Biochemist: The target is an ABM domain-containing protein from Sphaeroforma arctica JP610.

Target sequence: MSSKQLITILPYYKVKNNGADDMRKVMNDGVEIVHANEPGCLFFSFIVNGNEVFVREGYASADAVKKHMVNCGALAVKFLESADLVKCEMHGPKKELDQLGETLQVFNPAYWYEEGLVHLQ

Starting minibinder sequence: EFFFFFDDDDDEDDDEKEKKQRELMKKLLKAMIKLLKEMENGGDPDEIKERKNELQELQKELKELIQ

Computed backbone of the complex, before any changes:
């Protein structure tokens, strides 16, 4: 059965000082690691506008999100050397997001509960 | 018309608070990762509780810093 659920996480950052080159290296490393190791990640990209960056990332399940946090945690720590977290949004079915609340509360996420999803080819 | 090009004289205090906030966020991420690894490995309930307590203490510290 194909997955009909999607969890998206959108952390928003502001790049500090002259950290753009370091940030770009971390972003490239992150894309490589996710591509190689996270079959539960459906898409993962950094979206840049000047010194503002957000990550557009989607996962098939709460477990896939947790694996991502373990897999890329060291890079996220390194990313915070060049950028500050401004806000974080989490979207998805309430049942899946409830599994993440205690763990991802560190991001103080705004929860947006999904009322429907269509996957178009 | 001269304008509005003031340097912020309390940059030093803001920088110090931002540095503390950034360091605390890094500690929080590390604590979250430790908790997730312990839970994933079917870890000892006492270890999981300790990792949760560590995370909660750091979250309290962050909340006090940014209020």
């Amino acid at each position: 059965m194909s997955s009909k659920q999607l969890i998206t996480i959108l952390p928003y950052y502001k790049v500090k000082n002259n950290g753009a080159d370091d940030m770009r290296k971390v972003m490239n490393d992150g894309v490589e690691i996710v591509h190689a190791n996270e079959p539960g990640c459906l898409f993962f990209s950094f979206i840049v506008n000047g010194n503002e960056v957000f990550v557009r990332e989607g996962y098939a399940s709460a477990d896939a999100v947790k694996k991502h946090m373990v897999n890329c945690g060291a890079l996220a720590v390194k990313f915070l050397e060049s950028a500050d977290l401004v806000k974080c949004e989490m979207h998805g079915p309430k049942k899946e997001l409830d599994q993440l609340g205690e763990t991802l509360q560190v991001f103080n996420p705004a929860y947006w509960y999904e009322e429907g999803l269509v996957h178009l080819q | 018309e001269f304008f509005f090009f003031f340097d912020d004289d309390d940059d030093e205090d803001d920088d110090e608070k931002e540095k503390k906030q950034r360091e605390l966020m890094k500690k929080l991420l590390k604590a979250m990762i430790k908790l997730l690894k312990e839970m994933e490995n079917g870890g000892d309930p006492d270890e999981i509780k300790e990792r949760k307590n560590e995370l909660q203490e750091l979250q309290k510290e962050l909340k006090e810093l940014i209020q």

Nothing here is measured; all structures and effects on binding are computed predictions.

Is complex formation predicted to be favoured or disfavoured by R22H with E40R?

Structural biologist: Strongly disfavoured. In the starting design, our reference, Arg22 on helix 2 forms a salt bridge with target Asp84 and rests against Leu80, while binder Glu40 grazes target Lys67 and Val70. The mutant has no reliable bound structure. A mostly neutral histidine probably loses the bridge, and Arg40 may repel Lys67.

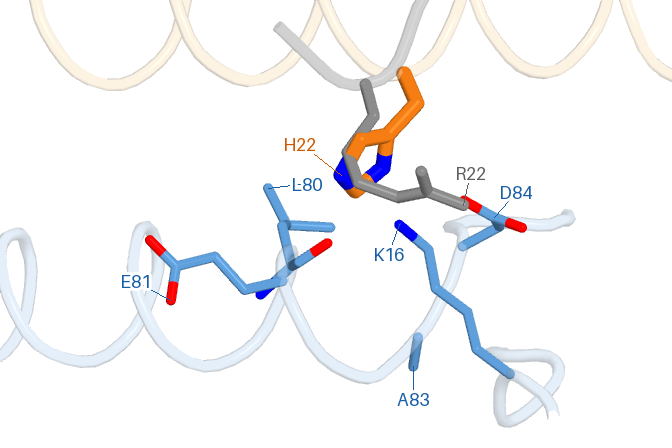
R22H, with the old side chain gray, the new one orange, and target Lys16, Leu80 and Asp84 blue. Here and below, any dashes link polar atoms that lie close in one sampled model; the discussion ignores those that don't recur across predictions.

Biochemist: How is predicted binding affected by M25V with L36T?

Structural biologist: Very negatively. Binder Met25 lies against target Leu80 and Val106, and binder Leu36 against target Lys66, Met69, Val70 and Thr103. The mutant cannot be placed with confidence. Both new residues are shorter and beta-branched, so they may reach less far and suit the helix less well.

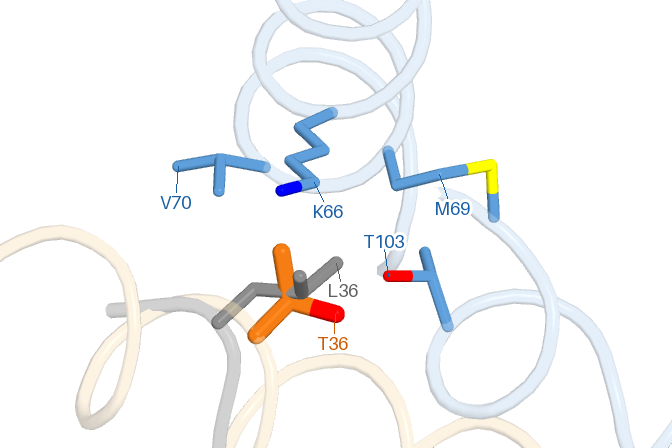
L36T beside target Lys66, Met69, Val70 and Thr103.

Biochemist: Is the M25A, K26R mutant predicted to bind more strongly?

Structural biologist: No, it appears to bind far more weakly, with no dependable docking. Binder Lys26 lies across target Val77 and Leu80 and pairs with Glu81. Arginine keeps that charge, so I suspect the loss of Met25's hydrophobic bulk, though the two effects aren't separated.

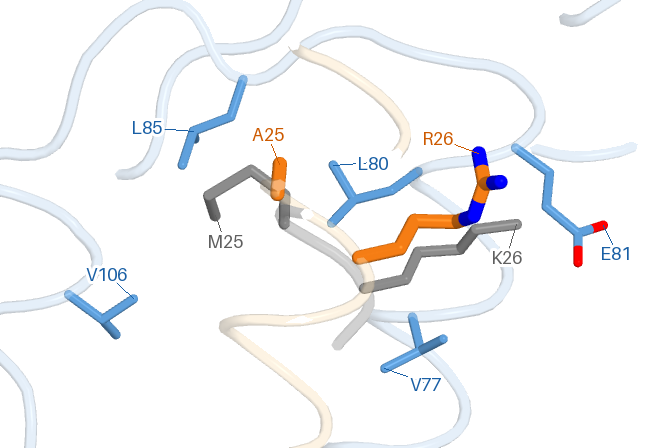
K26R and M25A with target Val77, Leu80, Glu81 and Val106.

Biochemist: Would L36Q with Q59N hurt the binder's grip?

Structural biologist: Yes, it is expected to weaken binding greatly. Glutamine puts a polar amide where binder Leu36 meets target Met69 and Val70. Binder Gln59, on helix 3, only brushes target Gln105 and Val106, and asparagine is shorter still. Without a trustworthy complex, I can't apportion the loss.

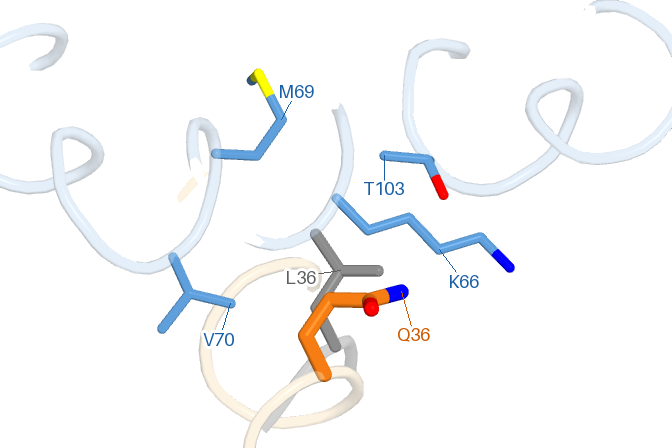
L36Q among target Lys66, Met69, Val70 and Thr103.

Biochemist: Would K30H with Q59L make a stronger or a weaker candidate?

Structural biologist: Weaker, the prediction suggests, and its placement is uncertain. Binder Lys30 leans on target Val77, a contact that a histidine ring may copy poorly. Leucine at binder position 59 removes a polar group near target Gln105. Either could contribute.

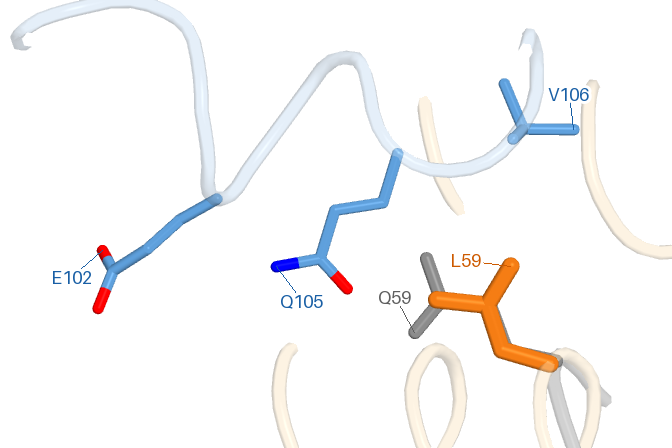
Q59L near target Glu102, Gln105 and Val106.

Biochemist: Does the M25S, K52R mutant bind less or more avidly than the reference?

Structural biologist: Less avidly, as modelled, again without a convincing bound arrangement. Binder Lys52 forms a salt bridge with target Glu102, which arginine should be able to preserve. The likelier problem is small, polar Ser25, which cannot cover target Leu80 and Val106 as methionine does.

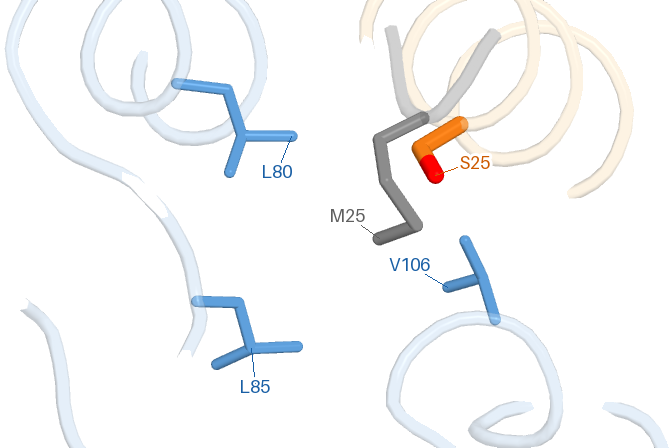
M25S facing target Leu80, Leu85 and Val106.

Biochemist: Is complex formation favoured or disfavoured by L29I with I33V?

Structural biologist: Favoured, by prediction, so this becomes the reference. Binder Ile29 keeps leucine's contacts with target Ala76, Val77 and Phe107 and adds Gly73. Binder Ile33 sits on that glycine, whereas Val33 only skims it, Met69 and Val70. Glycine leaves a hollow on the target helix, and the new pair may fit around it better.

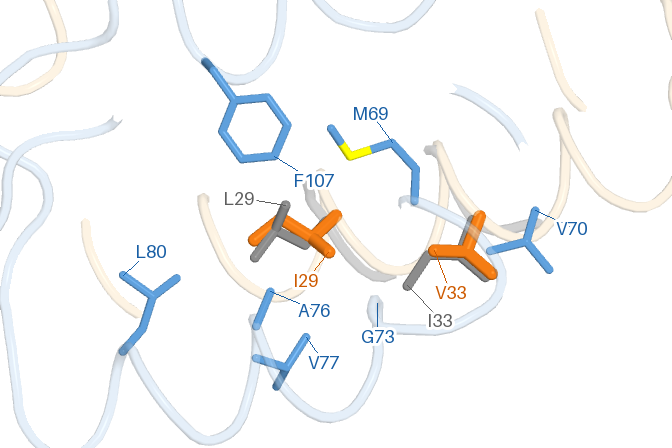
L29I and I33V along target Met69, Val70, Gly73, Ala76, Val77 and Phe107.

Biochemist: How's binding affected by F4N with F6N?

Structural biologist: It isn't, really, in the prediction, and the reference stays. Phe4, on binder helix 1, touches target Leu85, Val106, Phe107 and Asn108; Asn4 has no lasting contact, nor does either residue at position 6. That aromatic contact looks dispensable.

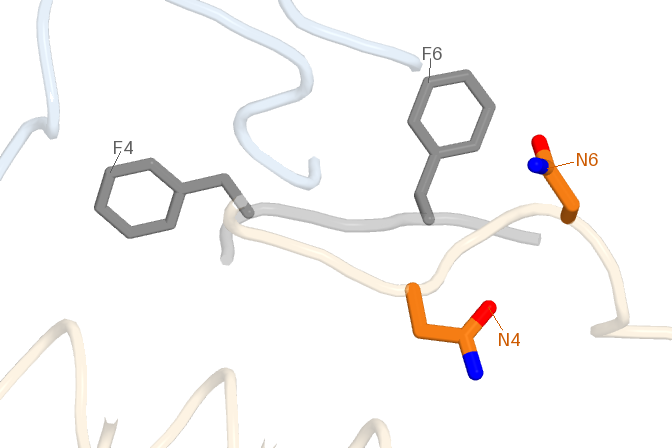
F4N and F6N, with the old binder overlaid on the new pose and no target residue close enough to draw.

Biochemist: Is the E1T, F4Y mutant predicted to bind more strongly?

Structural biologist: No, it appears comparable and isn't kept. Binder position 1 makes no persistent contact either way, and Tyr4 gives up phenylalanine's contacts. Again, position 4 seems to contribute little.

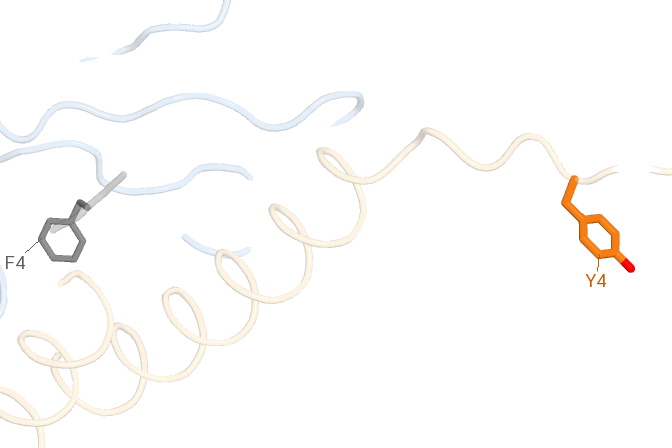
F4Y, with the old binder superimposed on the new pose and no target residue within drawing range.

Biochemist: Would M32I with K52R hurt the binder's grip?

Structural biologist: No, it is expected to improve it, and both replacements enter the reference. Binder Ile32 retains methionine's contacts with target Met69, Thr103 and Val106 but not Phe107. Binder Arg52 keeps the salt bridge to target Glu102 and also lies against that residue, perhaps helped by its broad guanidinium group.

Nearby, binder Met25 and Ile29 leave Phe107 and gain target Leu85 and Val106, respectively, while binder Lys26 shifts its packing from target Leu80 to Glu81. Neither replacement earns sole credit, but the result supports suspecting serine in the earlier M25S, K52R pair.

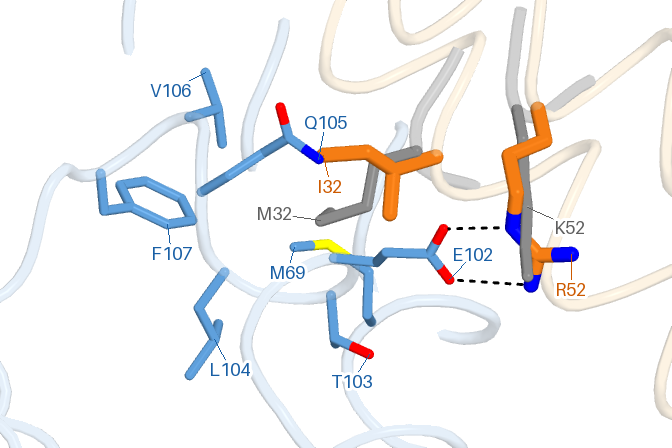
M32I and K52R with target Met69, Glu102, Thr103, Val106 and Phe107.

Biochemist: Would L35I with Q59E make a stronger or a weaker candidate?

Structural biologist: Neither; it is modelled as equivalent, so the reference stands. Both leucine and isoleucine at binder position 35 touch target Glu102. Binder Glu59 trades glutamine's hydrogen bond to target Gln105 for simple packing, and binder Leu55 gains contact with Glu102. These small exchanges may balance.

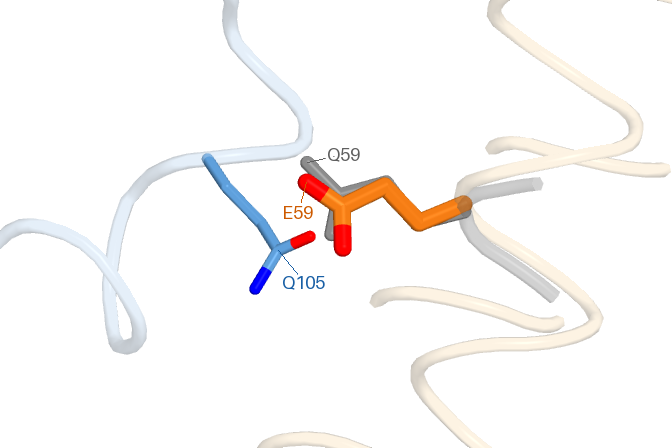
Q59E next to target Gln105.

Biochemist: Can you tell me whether the V33A, L35A mutant binds less or more avidly than the reference?

Structural biologist: Far less avidly, by prediction. In the reference, binder Val33 now rests on target Met69, and binder Leu35 on target Glu102. With two alanines, no credible complex emerges. Alanine suits helices, so lost side-chain packing is the more plausible cause.

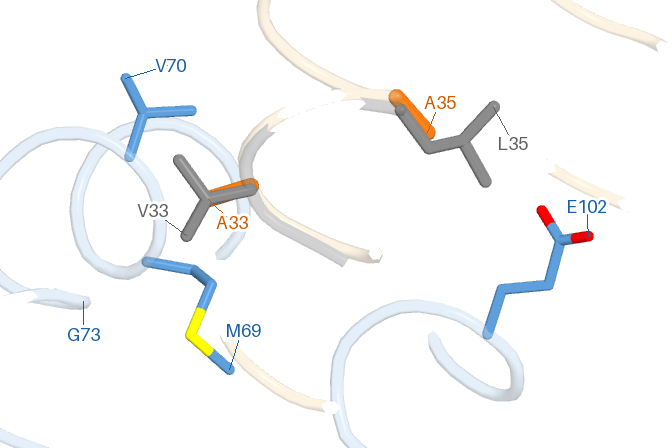
V33A and L35A, laid onto the earlier design's pose, with target Met69, Val70, Gly73 and Glu102.

Biochemist: Is complex formation favoured or disfavoured by E18R, L28M and Q59K together?

Structural biologist: Favoured in the computation, making this the reference. Binder Glu18 has no regular partner, while Arg18 just reaches target Asp84. Binder Met28 keeps leucine's contact with target Val106 and adds Gln105, which binder Lys59 merely brushes, losing glutamine's hydrogen bond. Target Leu80 also exchanges binder Arg22 for Lys26. Methionine's reach and a positive charge near Asp84 could both help, but neither is isolated.

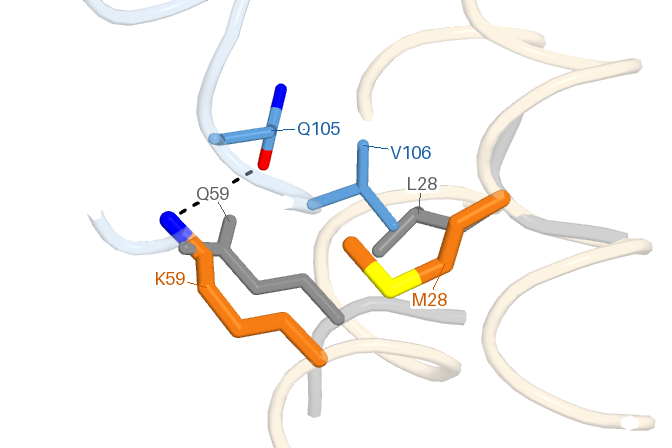
L28M and Q59K beside target Gln105 and Val106.

Biochemist: How's binding affected by E1S with F3Y?

Structural biologist: Predicted binding hardly changes, so neither is kept. Binder Glu1 and Phe3 have no stable contacts. Ser1 touches target Ala110, while Tyr3 lies against target Leu85 and Asn108, pairs backbone to backbone with Val86, and hydrogen-bonds to the Val106 backbone. The contacts don't explain why this brings no gain.

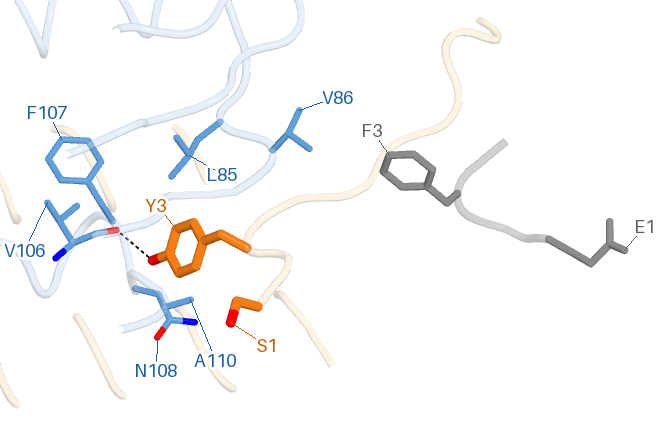
F3Y and E1S, with the old binder overlaid on the new pose, near target Leu85, Val86, Val106, Asn108 and Ala110.

Biochemist: Is the R22N, I29L, R52M mutant predicted to bind more strongly?

Structural biologist: No, it appears to bind much more weakly. Binder Asn22 hydrogen-bonds to target Asp84 and the Leu80 backbone in place of arginine's salt bridge, and binder Met52 loses target Glu102 altogether. Binder Leu29 swaps target Gly73 for Phe107, while binder Val33 comes away from target Met69 and Val70. Losing two salt bridges on opposite sides of the site is a plausible cause, though the altered packing may matter too.

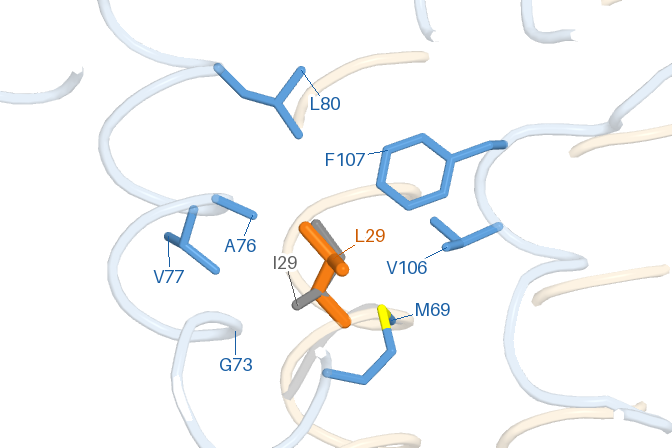
I29L among target Gly73, Ala76, Val77, Val106 and Phe107.

Biochemist: Would L36E with E40F hurt the binder's grip?

Structural biologist: No, binding is expected to hold steady, and the reference is unchanged. Binder Glu36 loses leucine's contacts with target Met69 and Val70, but stays against Lys66 and hydrogen-bonds to Thr103. Binder Phe40 covers target Lys66, Lys67 and Val70, a patch the starting glutamate only grazes. The ring may make up for the missing leucine, so a polar residue at 36 is tolerable in at least this setting.

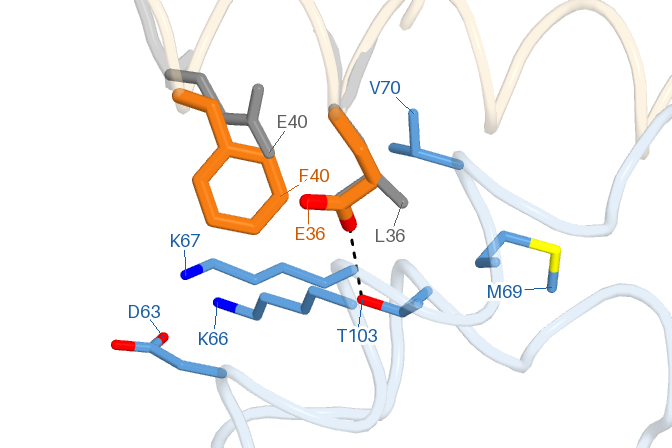
L36E and E40F with target Lys66, Lys67, Met69, Val70 and Thr103.

Biochemist: Would R22Q, M25W and L36M make a stronger or a weaker candidate?

Structural biologist: Much weaker, the prediction suggests. Binder Gln22 touches target Asp84 and hydrogen-bonds to the Leu85 backbone, but the salt bridge is gone. Binder Trp25 keeps target Leu85 and gains Phe107 while losing Leu80 and Val106; binder Met36 keeps target Lys66 and Val70 but loses Met69. Binder Ile29 and Ile32 also pick up Phe107, so the bulky tryptophan may be reseating the helix, though the lost charge could matter as much.

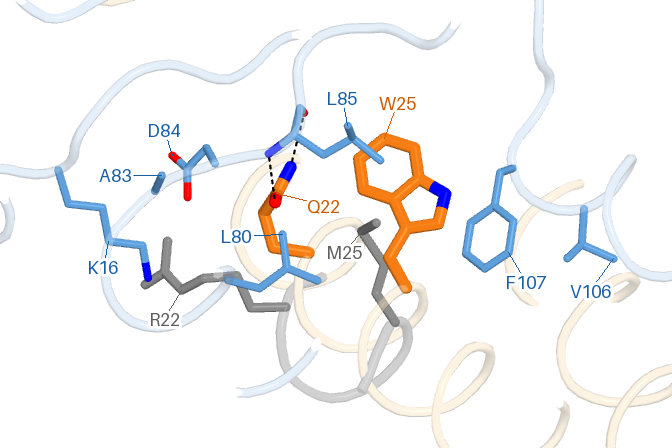
R22Q and M25W near target Leu80, Asp84, Leu85, Val106 and Phe107.

Biochemist: Which design comes out best overall?

Structural biologist: The one carrying E18R, L28M, L29I, M32I, I33V, K52R and Q59K. It is predicted to bind far better than the start, with a confidently modelled interface.

Its sequence: EFFFFFDDDDDEDDDEKRKKQRELMKKMIKAIVKLLKEMENGGDPDEIKERRNELQELKKELKELIQ

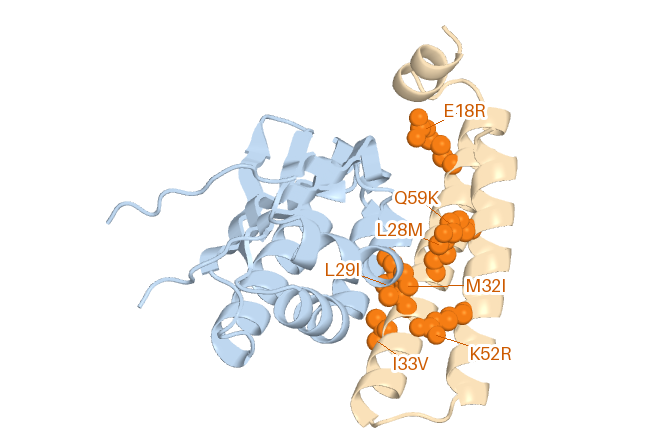
The final complex, with the target pale blue, the binder pale orange, and side chains that differ from the start as orange spheres.

Biochemist: What does this target want from a binder?

Structural biologist: The predictions favor medium-sized hydrophobic side chains along binder helix 2. Met25 covers target Leu80, Leu85 and Val106, and binder Met28, Ile29 and Ile32 also gather around Val106. Ile29 additionally fits against target Gly73, Ala76 and Val77, while binder Val33 and Leu36 meet target Met69 and Val70.

Around that core they favor long, positive side chains: binder Arg22, Lys26 and Arg52 pair with target Asp84, Glu81 and Glu102, respectively.

They disfavor mutants that shrink Met25 or enlarge it to tryptophan, trim positions 33 and 35 to alanine, or remove the charge at 22 or 52. Polar residues at 36 are risky, although glutamate is tolerated alongside Phe40, and the replacements near the binder's N terminus make little difference. Since replacements always come in groups, each single-position preference remains an inference.